Nanobody mutations at the surface of a DUF4242 protein

The target was a DUF4242 domain-containing protein from the Bacteroidota/Chlorobiota group. Its site comprised one face of a helix, the loop after it and a neighboring strand.

Target sequence: MTYRVLITKTLDVPKNLYHEVAKTEEDAKKLAQAKLLELEGDVAIVSTVSHGETRVLHRFETVRTP

Starting nanobody: QVQLVESGGGSVQAGGSLRLSCAASGQTSSINHVGWFRQAPGKEREGVAALFVDDGKEYYADSVKGRFTVSLDNAKNTVYLQMNSLKPEDTALYYCAAVLRRPVSPGSYRLIYYWGQGTQVTVSA

In silico complex, binder last:
């Protein structure tokens, strides 16, 4: 079972900043949160990939503050 | 509400070491993870390290791996950044951040950042 971590930024032009695969869901969740912080991204998505299909499991978003 | 105060910055020659401190107060039991950032003149701010409070798992930017170590003293609610083998390119204003996590809907979370004011690190060639 593999878990995908995707970090995106949507401020100017939506673009993917980071993509990696993790072996466990817990590792993927922490990697997503750490990388979202490190890269100052807007959204982190954790998904599972099984039988050629991708299913979103967790979404982390940074709060926009004035 | 969380307040963060950094300290430990200063001037050091290349190859030297410094330890930064980030003292947290307020609702510190709600902190999910903490991080260190830096911003050099004329550059965008970048994250350098993160630490998860529940199990102590650490993450580092590639540029500092093997040289910097983040740690936590739970008794003092203080996060440290040990910086070894310092290089002139490490010169920056260093900030700590505390991140709270709130659920928004099933499987979705909002991350809320609280920032310190920063401490200056200057590394001479």
């Amino acid at each position: 079972m593999t878990y995908r971590v995707l970090i995106t930024k949507t401020l100017d032009v939506p673009k993917n900043l980071y993509h990696e695969v993790a072996k466990t869901e817990e590792d993927a969740k922490k990697l997503a949160q750490a990388k979202l912080l490190e890269l100052e991204g807007d959204v982190a998505i954790v998904s599972t990939v099984s039988h050629g299909e991708t299913r979103v499991l967790h979404r982390f978003e940074t709060v926009r503050t004035p | 509400q969380v307040q963060l105060v950094e300290s430990g910055g200063g001037s050091v020659q290349a190859g030297g070491s410094l330890r930064l401190s980030c003292a947290a107060s307020g609702q510190t039991s709600s902190i999910n993870h903490v991080g260190w950032f830096r911003q050099a003149p004329g550059k965008e701010r970048e994250g350098v390290a993160a630490l998860f409070v529940d199990d102590g798992k650490e993450y580092y930017a590639d540029s500092v791996k093997g040289r910097f170590t983040v740690s936590l003293d739970n008794a003092k609610n203080t996060v440290y950044l040990q910086m070894n083998s310092l290089k002139p390119e490490d010169t920056a204003l260093y900030y700590c951040a505390a991140v709270l996590r709130r659920p928004v809907s099933p499987g979705s979370y909002r991350l809320i950042y609280y920032w310190g004011q920063g401490t200056q690190v200057t590394v001479s060639a």

Residues are numbered sequentially along each chain, not by an antibody scheme. All structures and binding outcomes here were computed rather than measured.

The first design changed the nanobody's aspartate 55 to glutamine and tyrosine 113 to asparagine. Asp55, in CDR2, had formed a salt bridge with target Lys30, and Tyr113, in CDR3, had rested against target Leu37 and Thr62. The pair pushed predicted binding sharply downward from the start. No reliable pose emerged, and either mutation could have been responsible.

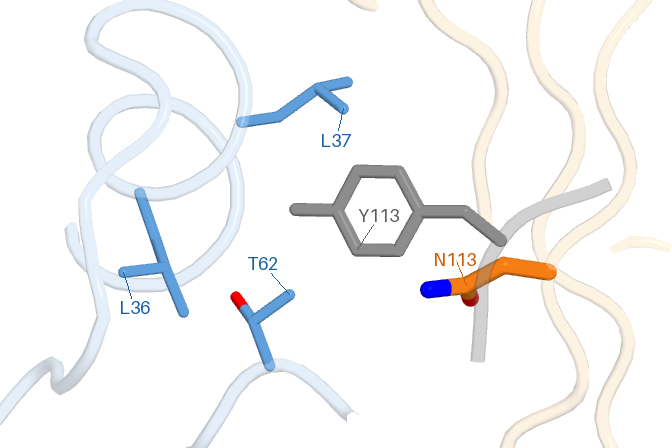
Tyrosine 113 to asparagine, overlaid on the earlier pose near target Leu36, Leu37 and Thr62, with the old side chain gray, the new one orange and target residues blue. These views use one predicted model apiece and draw its polar contacts as dashes; some don't hold up in repeat predictions, and the text doesn't count them.

Again from the start, asparagine 32 went to valine in CDR1 and arginine 101 to asparagine in CDR3. Both had hydrogen-bonded to target Gln33, and Arg101 also lay against target Phe60. In predicted binding, the advantage went to the starting design. The variant could not be placed with confidence, perhaps because valine cannot make that hydrogen bond and asparagine lacks arginine's reach.

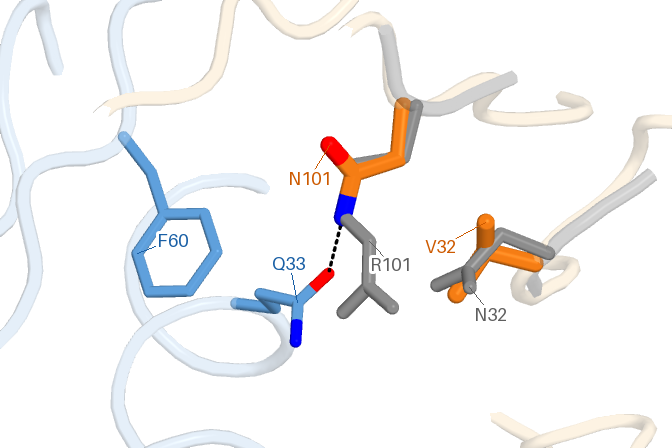
Arginine 101 to asparagine and asparagine 32 to valine, with target Gln33 and Phe60.

Next came arginine 101 to methionine alone, at the same contact with target Gln33 and Phe60. This variant was predicted to engage the target about as strongly as the start, and was not kept. Methionine lost the hydrogen bond but still touched Phe60. Elsewhere, binder Tyr109 gained target His58 and binder Phe52 lost target Ala34. A long side chain may matter more here than a charged one.

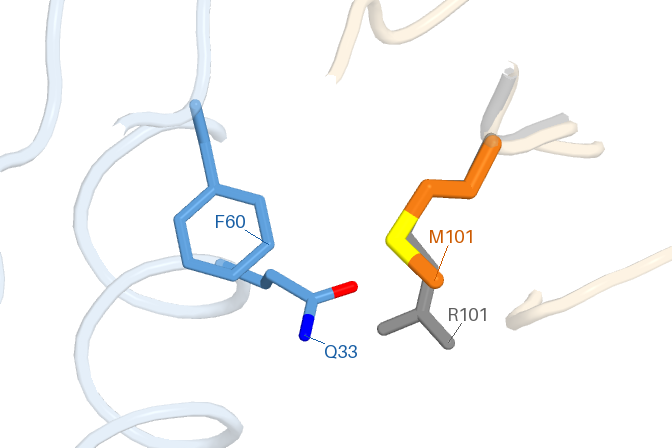
Arginine 101 to methionine, with target Gln33 and Phe60.

Another design combined asparagine 32 to histidine with tyrosine 109 to glycine. Asn32 had bonded to target Gln33, while Tyr109, in CDR3, touched target Phe60 and paired its backbone with target Arg59 and Glu61. The predicted result was a large loss, with no dependable pose. Glycine removes the ring and may loosen the strand pairing, though the histidine could also have contributed.

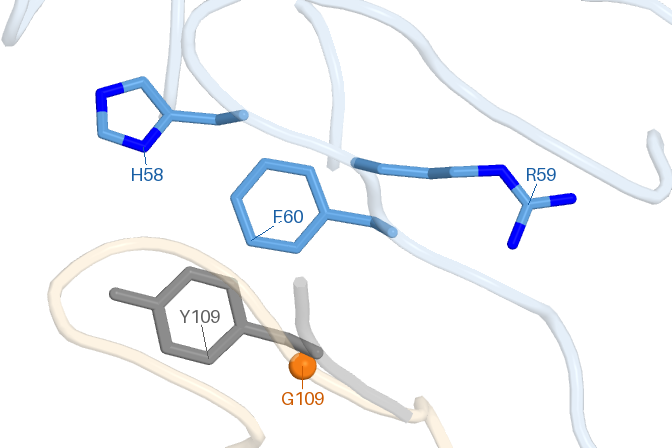
Tyrosine 109 to glycine, with target His58, Arg59 and Phe60.

Phenylalanine 52 to leucine came with tyrosine 113 to glycine. Phe52, in CDR2, had covered Lys30, Gln33 and Ala34 on the target helix, and Tyr113 had met target Leu37 and Thr62. Together they drove computed binding far below the start. No convincing complex formed in the model, possibly because too much packing surface disappeared with the two rings.

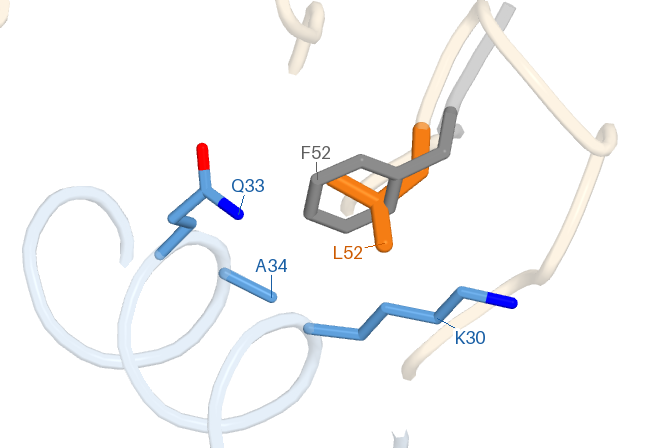
Phenylalanine 52 to leucine, with target Lys30, Gln33 and Ala34.

The next design changed that helix-facing phenylalanine 52 to isoleucine, and leucine 111 to tyrosine. Leu111, in CDR3, had touched target Phe60 and made backbone hydrogen bonds with target Glu61 and Val63. The prediction favored the starting design by a wide margin. The pose was uncertain, but isoleucine may fit the helix poorly, or tyrosine may crowd the strand.

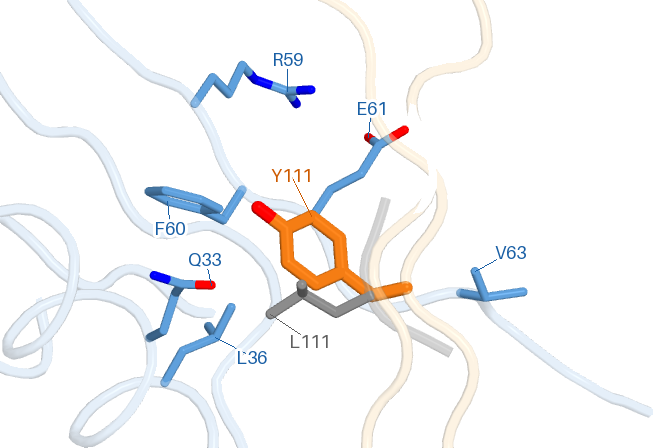
Leucine 111 to tyrosine, overlaid on the earlier pose near target Gln33, Leu36, Phe60, Glu61 and Val63.

Aspartate 54 to tyrosine and aspartate 55 to arginine replaced both CDR2 salt-bridge partners of target Lys30. This variant was predicted to engage the target far less strongly than the start. It had no settled pose, and removing two negative charges while adding a positive one beside a lysine was a plausible cause.

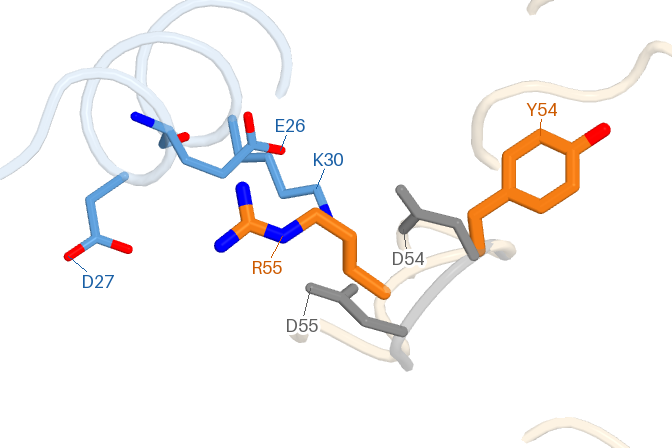
Aspartate 54 to tyrosine and aspartate 55 to arginine, with target Glu26, Asp27 and Lys30.

Asparagine 32 to tyrosine and phenylalanine 52 to glutamine altered two binder residues that converged on target Gln33. The computed call was a large loss against the start, again without a trustworthy pose. Extra bulk at 32, a polar group replacing the ring at 52, or both could have spoiled the fit.

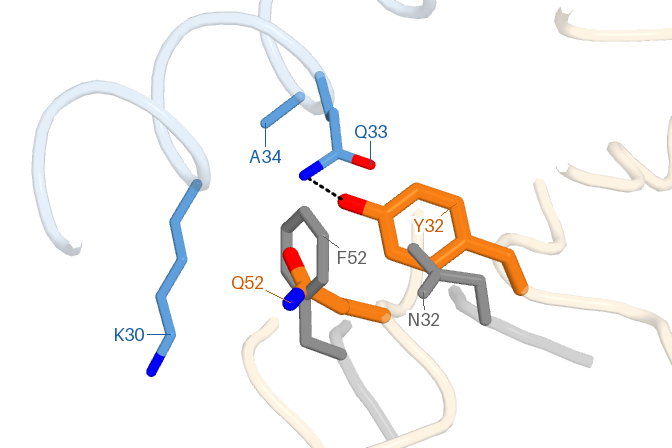
Phenylalanine 52 to glutamine and asparagine 32 to tyrosine, with target Lys30, Gln33 and Ala34.

Tyrosine 113 to histidine changed only the ring lying against target Leu37 and Thr62. It moved predicted binding upward, making this the best design so far. His113 kept Thr62 but let go of Leu37. In the binder's framework, Phe37 gained target Glu38, and Arg45 stopped packing against target Glu40. A smaller, polar ring may suit this spot, although the contacts did not clearly explain the gain.

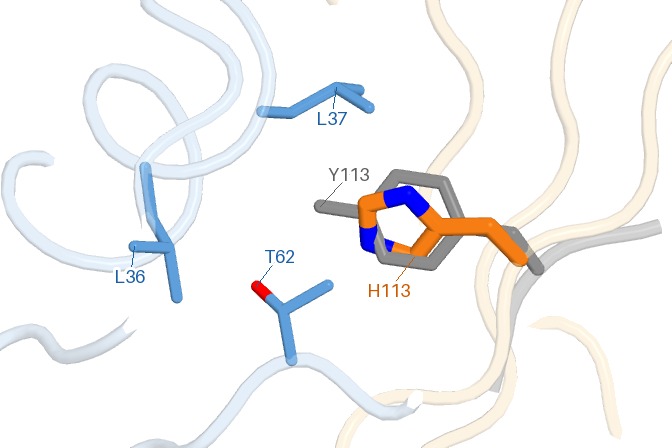
Tyrosine 113 to histidine, with target Leu36, Leu37 and Thr62.

With His113 carried forward, tyrosine 59 went to isoleucine and arginine 110 to asparagine. Tyr59, in CDR2, had spanned target Lys30, Leu31 and Ala34 and hydrogen-bonded to the Leu31 backbone, while Arg110, in CDR3, touched target Val63. Against the best design so far, the prediction was roughly a tie, and neither mutation was kept. Ile59 reached only Lys30, and Asn110 retained Val63. New contacts from binder Gly47, Lys57 and Ala97 to target Glu38, Asp27 and Leu37, respectively, may have compensated.

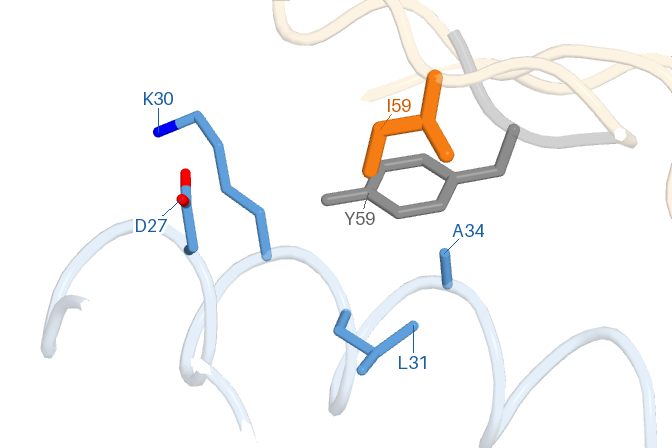
Tyrosine 59 to isoleucine, with target Asp27, Lys30, Leu31 and Ala34.

Phenylalanine 52 to glutamate and aspartate 55 to glutamate changed the ring on the target helix and a salt-bridge partner of target Lys30. The variant was expected to bind far less strongly than the His113 design. Its placement was unresolved. Burying a charge against the helix would probably be costly, though the longer acid at 55 was not tested alone.

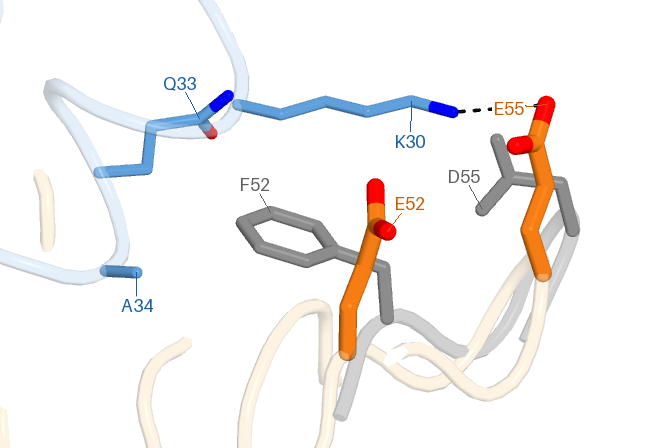
Phenylalanine 52 to glutamate and aspartate 55 to glutamate, with target Lys30, Gln33 and Ala34.

Lysine 57 to arginine, in CDR2, came with isoleucine 112 to threonine, in CDR3. Lys57 had leaned on target Lys30, and Ile112 on target Val63. The predicted call was a gain, and both were carried forward. Arg57 formed a salt bridge with target Asp27 while staying against the like-charged Lys30, and Thr112 only grazed target Val63 and Thr65. Binder Asp55 also came near another acid, target Glu26. The new bridge may have outweighed these repulsions, but the two mutations' effects could not be separated.

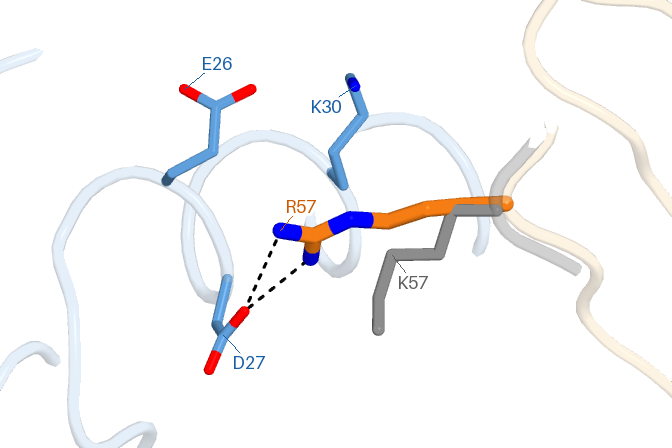
Lysine 57 to arginine, with target Glu26, Asp27 and Lys30.

On that background, proline 103 went to arginine and arginine 110 to lysine, both in CDR3. Pro103 had no consistent target contact, and Arg110 lay against target Val63. The pair pushed predicted binding upward and became the best design so far. Lys110 kept Val63 and bridged to target Glu61, as arginine had in the starting model, while Arg103 found no steady partner. Either the recovered bridge or a change in loop flexibility could have helped.

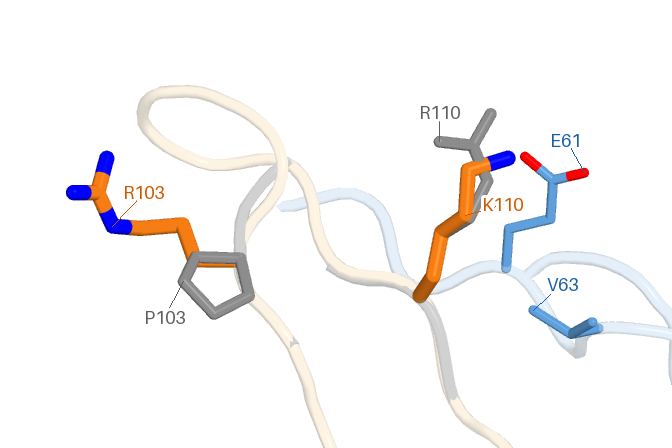
Arginine 110 to lysine and proline 103 to arginine, with target Glu61 and Val63.

Asparagine 32 to glutamine and phenylalanine 52 to tryptophan enlarged a hydrogen-bond partner of target Gln33 and the ring over target Lys30, Gln33 and Ala34. The predicted advantage stayed with the best design so far. Gln32 scarcely reached Gln33, and Trp52 lost Ala34. Binder Phe37 and Tyr59 lost target Glu40 and Leu31, respectively, while other contacts formed at target Gln33 and Leu37, suggesting that the added bulk shifted the nanobody.

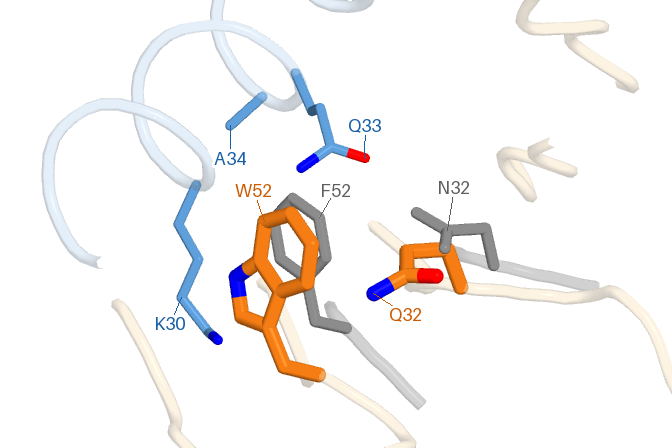
Phenylalanine 52 to tryptophan and asparagine 32 to glutamine, with target Lys30, Gln33 and Ala34.

Serine 108 to threonine altered a CDR3 residue that had only brushed target Arg59. The variant was predicted to bind about as strongly as the best design so far, and was not kept. Thr108 settled against Arg59, and binder Lys110 packed against target Glu61, but these additions apparently counted for little.

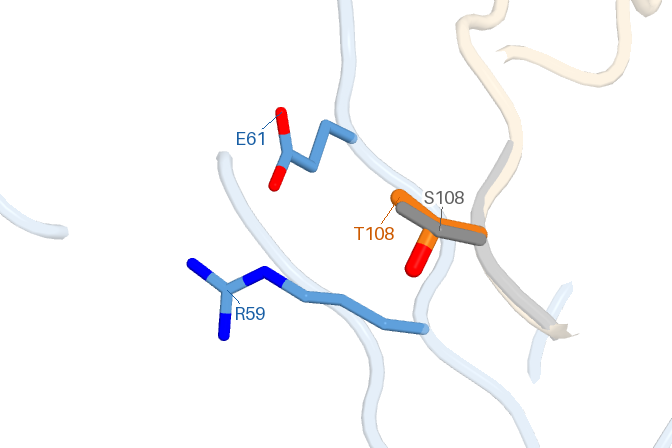
Serine 108 to threonine, with target Arg59 and Glu61.

Phenylalanine 52 to tryptophan then came with tyrosine 109 to phenylalanine, changing the rings on the target helix and target Phe60. The computed call was a loss against the best design so far. Phe109 preserved the tyrosine's contacts, whereas Trp52 again lost target Ala34. Despite new packing at target Gln33, Leu36 and Leu37, the losses at target Glu40 and Leu31 recurred, and binder Asp54 lost its bridge to target Lys30. The repetition cast suspicion on tryptophan, though it was never tested alone.

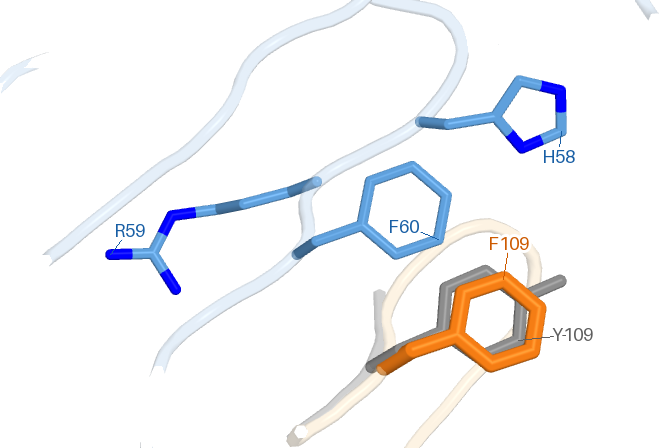
Tyrosine 109 to phenylalanine, with target His58, Arg59 and Phe60.

The best design overall carried lysine 57 to arginine, proline 103 to arginine, arginine 110 to lysine, isoleucine 112 to threonine and tyrosine 113 to histidine. It had a confidently modelled interface and was predicted to bind far better than the start.

Final nanobody: QVQLVESGGGSVQAGGSLRLSCAASGQTSSINHVGWFRQAPGKEREGVAALFVDDGREYYADSVKGRFTVSLDNAKNTVYLQMNSLKPEDTALYYCAAVLRRRVSPGSYKLTHYWGQGTQVTVSA

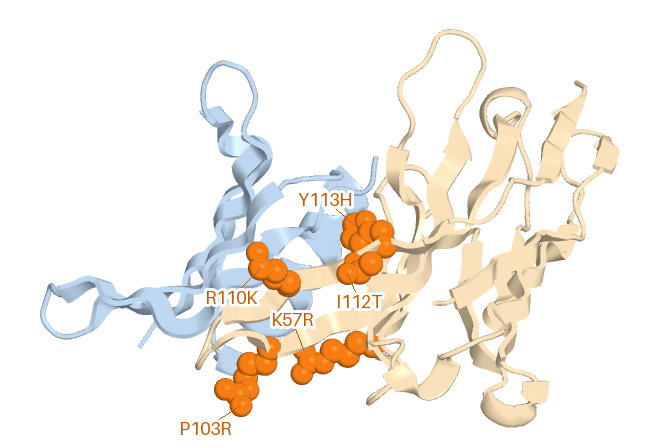
The final complex, with the target pale blue, the binder pale orange and side chains that differ from the start as orange spheres.

Along this target's strand, the predictions favored a CDR3 whose backbone at 107, 109 and 111 paired with target Arg59, Glu61 and Val63. The preferred binder had an aromatic ring at 109 and a long side chain at 101 against target Phe60, lysine at 110 for target Glu61, leucine at 111, and histidine at 113 against target Thr62. Only the histidine's benefit was isolated.

Along the helix, they favored binder Phe52 for packing, Asn32 for target Gln33, aspartates at 54 and 55 for target Lys30, and Arg57 for target Asp27. Binder Phe37 and Val99 covered target Leu37, and binder Arg45 paired with target Glu40, though none of the three was varied. Binder positions 59 and 108 appeared more tolerant. With the caution that the evidence came from paired mutations, the predictions argued against replacing Phe52 or Asn32, removing the CDR2 acids, enlarging Leu111, or stripping the rings from 109 and 113.